# Mutating a minibinder against a Tir chaperone family protein

The target is a Tir chaperone family protein from Desulfovibrionaceae.

Target sequence: MQDAFGSLMRGVGERLLQGELSIDNGVSVVIGIDDMLVSAYHLEGPDQVLLYTEVAPLPAEGRQALYAALLEGQTFFRDTAGATLSVNAEAGSVLLQMVLPLRLLDVEVMLRILENFVQVGRHWRAVCSRLAGQQQDSGTGAASGDEAAPPLPPGAMLRV

Starting binder: MKRINVLLIADKSEELRRRILEVIEEVAREHNAEANVVISPGGPIEDPELFLRRIRRHLNFALA

Every structure and binding outcome here comes from a computed prediction, and none is measured.

1. What happens to binding with the binder mutation I4R? It likely goes down, so the starting design remains the running best. On the binder's first strand, I4 only grazes target S28 and V30. Arginine adds a hydrogen bond to S28, but may suit the strand less well than branched isoleucine.

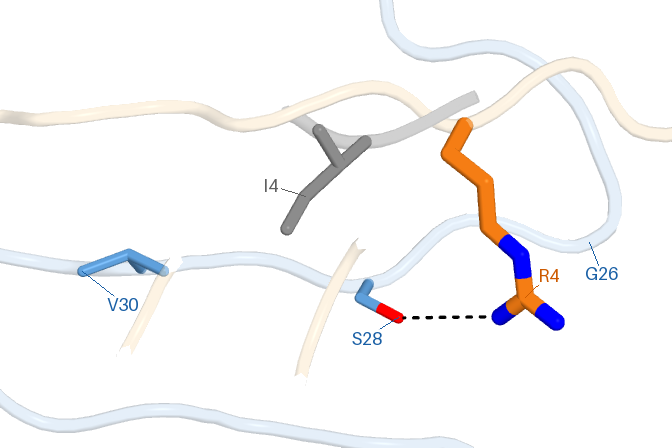
I4R beside target S28 and V30, with the old side chain gray, the new one orange and target residues blue. Throughout, dashed lines are the polar contacts of just the one model drawn; some don't hold up in repeat predictions, and the text doesn't count them.

2. Can R3I with F51I out-bind the running best? No, it is predicted to fall short. Binder position 3, on the first strand, still rests against target D24. In the second helix, position 51 keeps target D35 but loses L37. That lost packing may matter, though neither mutation is tested alone.

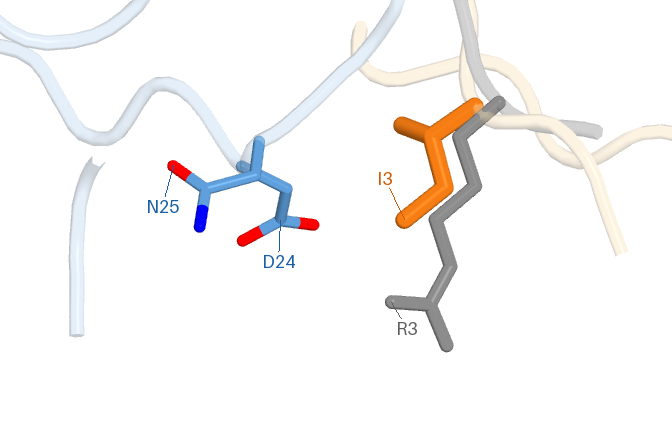
R3I near target D24 and N25.

3. Does I9L lose or gain affinity? Neither, by the prediction, so I9 stays. Leucine preserves this first-strand position's packing against target L16 and L17 and its backbone hydrogen bonds to G32 and D34. An added contact with target I33 brings no evident benefit.

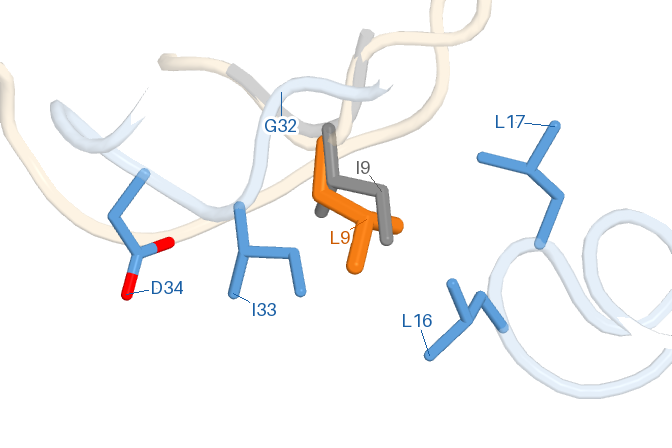
I9L among target L16, L17, G32, I33 and D34.

4. In the model, do I4R and I9E tighten or loosen the complex? They loosen it greatly. The binder shifts, neither mutated residue holds a steady contact, and binder N5 loses its backbone pairing with target V30. I4R already hurts alone, but placing a charge where I9 meets target L16 and L17 probably deepens the loss.

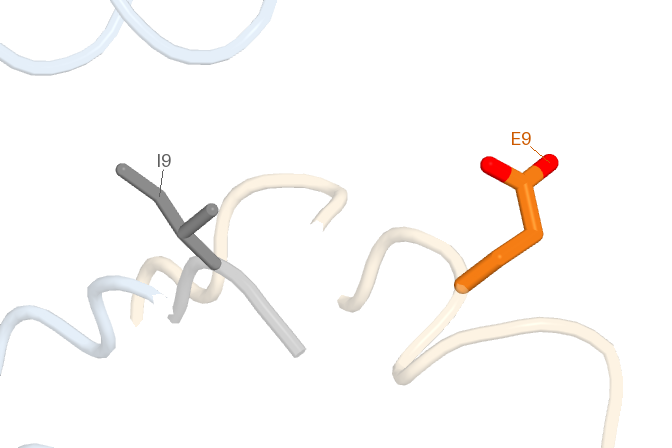
I9E, with the old binder laid onto the new pose.

5. What is the verdict on R54D: tighter, looser or the same? About the same in the model, so R54 stays. This second-helix arginine forms a salt bridge with target E54 but sits near the positive R125. Aspartate reverses the arrangement, pairing with R125 while facing E54's like charge, so the effects may cancel.

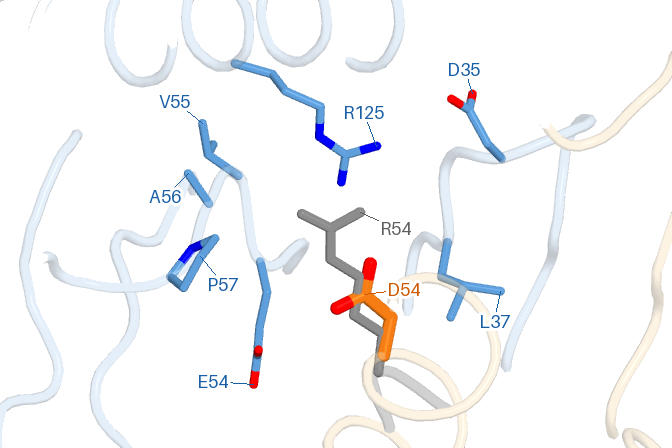
R54D with target D35, E54 and R125.

6. Could H58F give the binder a tighter hold? Yes, the predicted hold is tighter, and this becomes the running best. In the second helix, histidine touches target L37, Y52 and T53 and hydrogen-bonds to S39. Phenylalanine gives up that bond but extends the packing to target V30, V38 and S39. This largely nonpolar strand surface appears to favor the greasier ring.

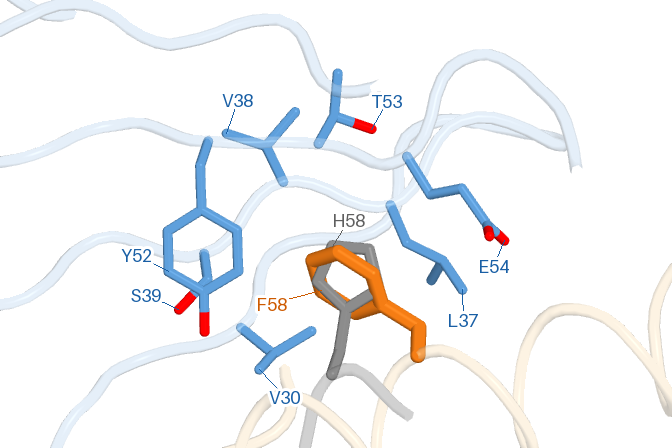
H58F against target V30, L37, V38, S39, Y52 and T53.

7. What happens to binding with V38M and S40Y? It likely drops sharply. On the binder's second strand, position 38 trades target L17 for L21, while position 40 still touches L17 but loses a hydrogen bond to its backbone. Binder L7 also loses target I23 and V29, suggesting that the added bulk disturbs the neighboring strand.

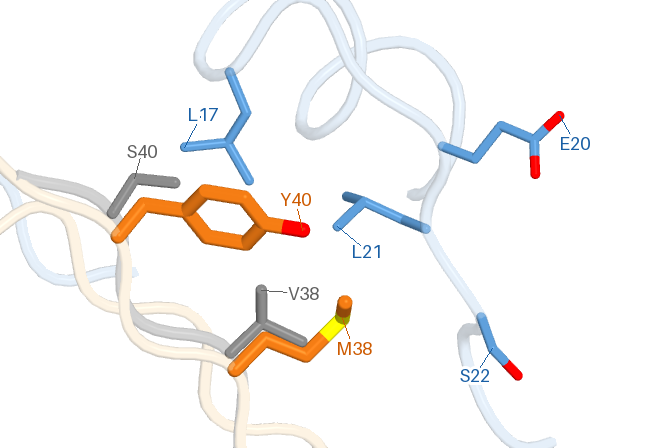
S40Y and V38M near target L17 and L21.

8. Can a variant with L7Y, N36Y and A62Y out-bind the running best? No, it is predicted to fall far short. Binder Y7 adds contacts with target G13 and L21, and Y62 reaches target S28, V30 and S39. However, second-strand position 36 loses its hydrogen bond to target S22, and binder N5 loses its bond to target D24. The large rings may gain contacts at the expense of the existing fit.

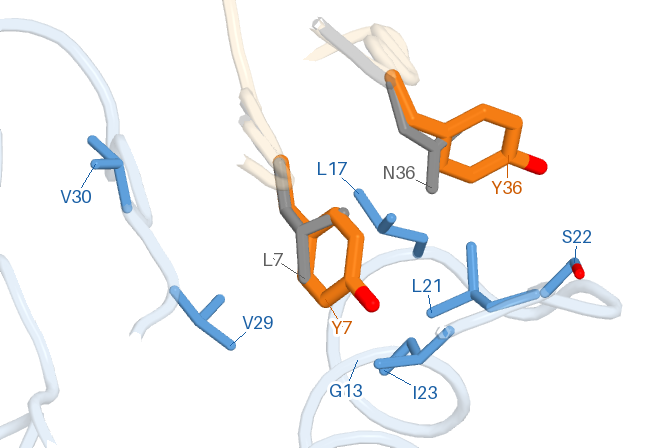
L7Y and N36Y near target G13, L17, L21 and S22, with the old binder laid onto the new pose.

9. Does pairing P44E with A62V lose or gain affinity? It gains predicted affinity, and both mutations join H58F in the running best. Binder loop position 44 has no stable target contact before or after. In the second helix, A62 only brushes target Y52, whereas valine nestles against both V30 and Y52. That nonpolar packing is a plausible cause, but an effect of the loop mutation cannot be excluded.

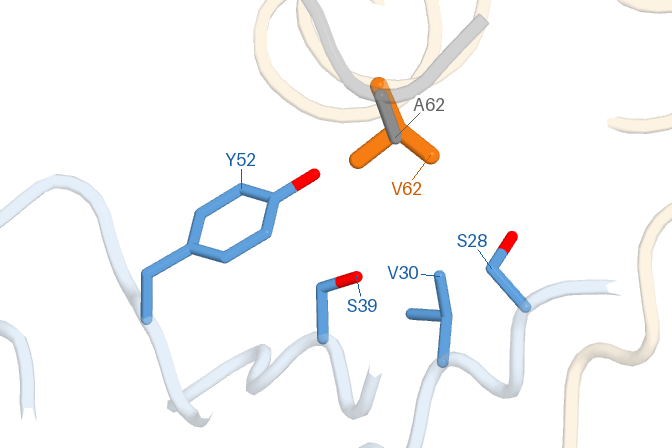
A62V beside target V30 and Y52.

10. Does L8S tighten or loosen the modelled complex? It loosens it. On the first strand, L8 lies against target G32, while serine only skims G32 and L17. The small polar side chain probably covers this spot less well.

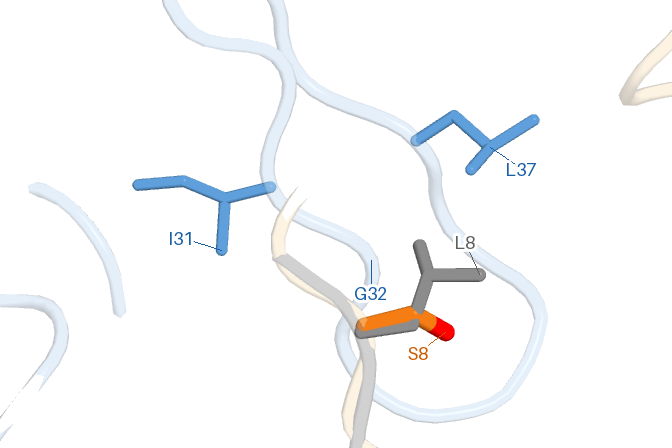
L8S near target I31, G32 and L37.

11. Is binding tighter, looser or the same with V6A, L7V and N36T? Looser, the model predicts. Binder position 6 nearly lets go of target V30, position 7 exchanges target I23 and V29 for L21, and position 36 loses its hydrogen bond to target S22. This step alone cannot separate those effects.

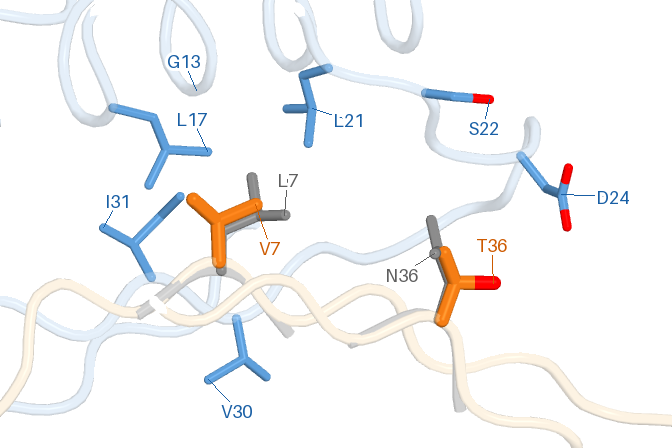
L7V and N36T with target L17, L21, S22 and D24.

12. Could R3W, S40Y and R54W give a tighter hold? No, the expected hold is far looser. The tryptophans remove salt bridges from binder R3 to target D24 and from binder R54 to its current partner, target D35. W54 spreads over target E54 through P57, and binder Y40 still meets target L17, but this packing apparently cannot compensate. S40Y also appears in the large loss at step 7, making it a suspect too.

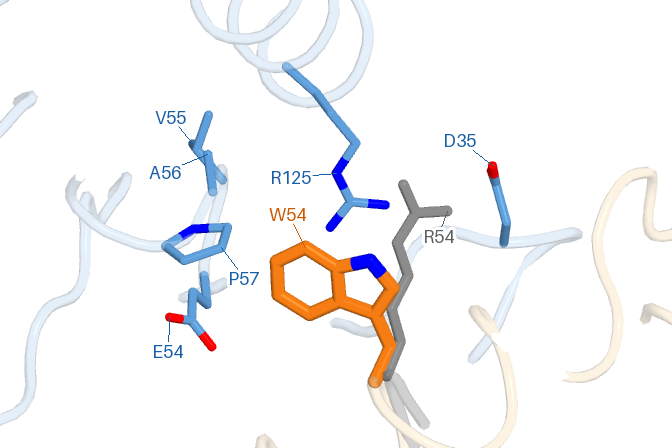
R54W with target D35, E54, P57 and R125.

13. What happens to binding with N5I? It likely stays put, and N5 is kept. Isoleucine cannot make this first-strand asparagine's side-chain hydrogen bonds to the backbone of target D24 and S28. Its own backbone still pairs with target S28 and V30, however, and binder R3 gains a backbone bond to S28, which may offset the loss.

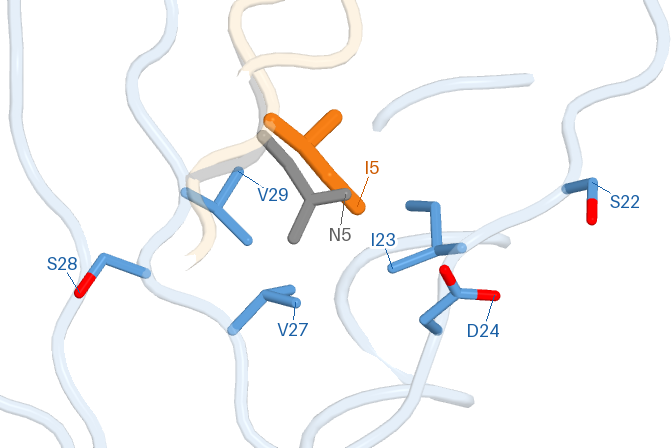
N5I among target I23, D24, V27, S28 and V29.

14. Can L7V alone out-bind the running best? No, the prediction is a tie, so L7 stays. Valine again swaps target I23 and V29 for L21, keeping L17 and the backbone bonds to V30 and G32. The loss at step 11 therefore probably comes from V6A, N36T or the mutations acting together.

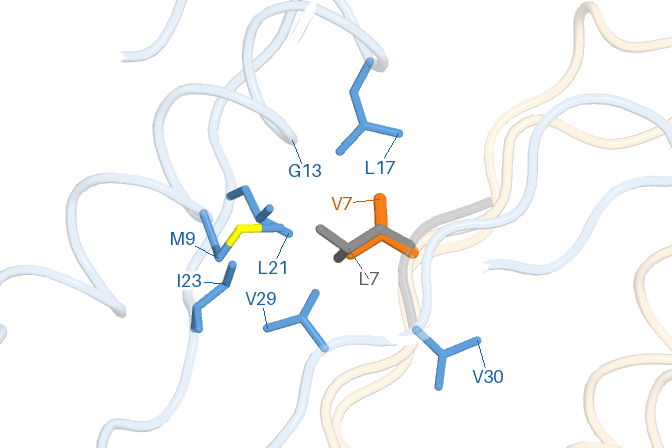
L7V among target L17, L21, I23 and V29.

15. Does R3F with R54N lose or gain affinity? It loses predicted affinity. The salt bridges to target D24 and D35 disappear, leaving binder F3 only glancing contact with target N25 and S28, and binder N54 with target L37. As in step 12, removing both arginines from these acidic partners may be costly.

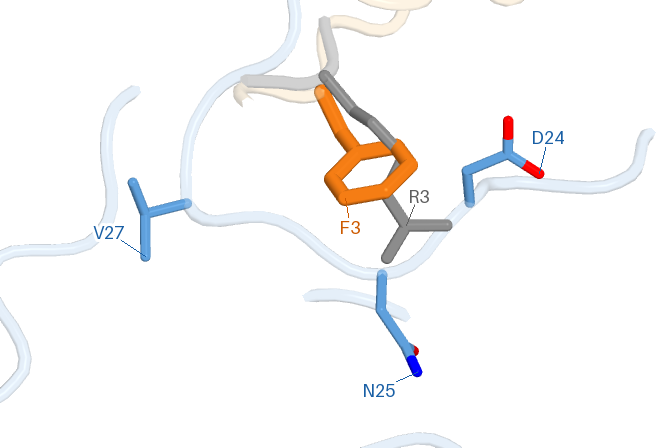
R3F near target D24, N25 and V27.

16. In the model, do N36K, F51Y and F61L tighten or loosen the complex? They tighten it, and all three enter the running best. Binder K36 keeps the hydrogen bond to the backbone of target S22, bonds to its side chain too, and forms a salt bridge with target D24. In the second helix, Y51 still leans on target D35, while L61 only grazes target Y52, A91 and L95, which F61 packed against. Lysine's polar contacts offer the simplest explanation, though no variant isolates them.

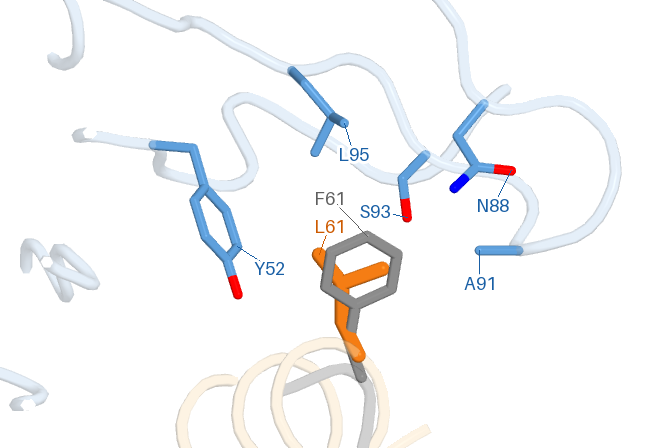
F61L near target Y52, N88, A91, S93 and L95.

17. What is the verdict on N5K with I9Y: tighter, looser or the same? Predicted binding is looser, so neither is kept. Binder K5 hydrogen-bonds to the backbone of target S22 instead of D24, while binder K36 loses its own bond to that backbone, hinting at competition. Binder Y9 keeps target L16 and L17 but loses its backbone pairing with D34. Either mutation could be responsible.

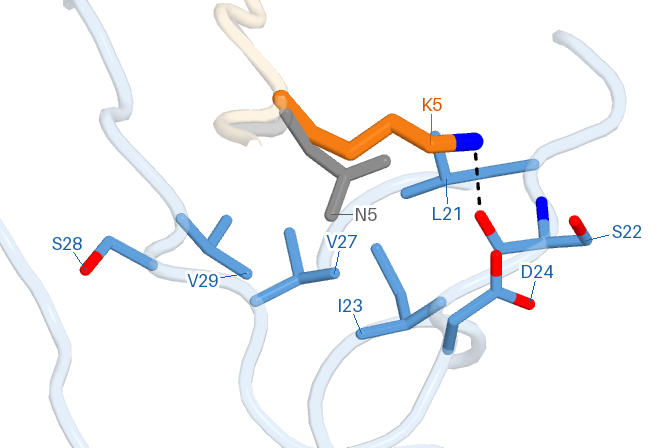
N5K beside target S22, I23, D24 and V29.

The best design overall comes from step 16. It carries N36K, P44E, F51Y, H58F, F61L and A62V, and is predicted to bind far better than the start.

Final binder: MKRINVLLIADKSEELRRRILEVIEEVAREHNAEAKVVISPGGEIEDPELYLRRIRRFLNLVLA

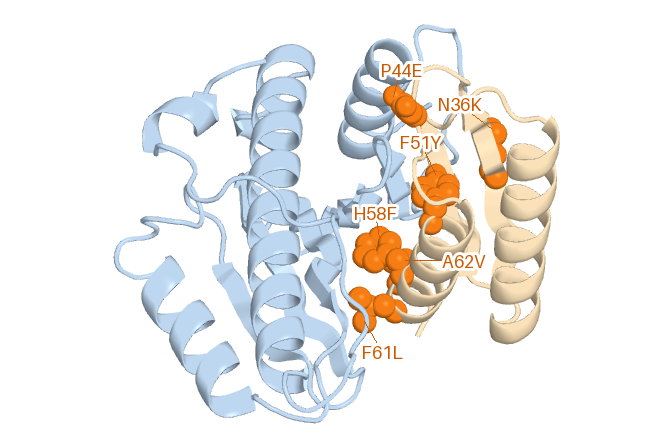
The final complex, with the target pale blue, the binder pale orange and side chains that differ from the start as orange spheres.

So what does this target want? The predictions favor a binder strand whose positions 5, 7 and 9 pair with the backbone of target S28, V30, G32 and D34. Aliphatic side chains at binder positions 7 and 9 suit the patch around target L16 and L17, with valine tolerated at 7 and leucine at 9. Along the second helix, the models favor phenylalanine at 58, the only mutation to help on its own, and probably valine at 62, both covering target V30 and Y52.

Around this core, the favored design sets binder R3 and K36 against target D24, binder R54 against target D35, and binder R57 against target E54, although position 54 tolerates aspartate in the starting design. The predictions argue against arginine at binder position 4 and serine at 8. With less certainty, because these mutations come in groups, they also disfavor glutamate at 9, replacing both R3 and R54, and tyrosines at strand positions 7, 9, 36 and 40.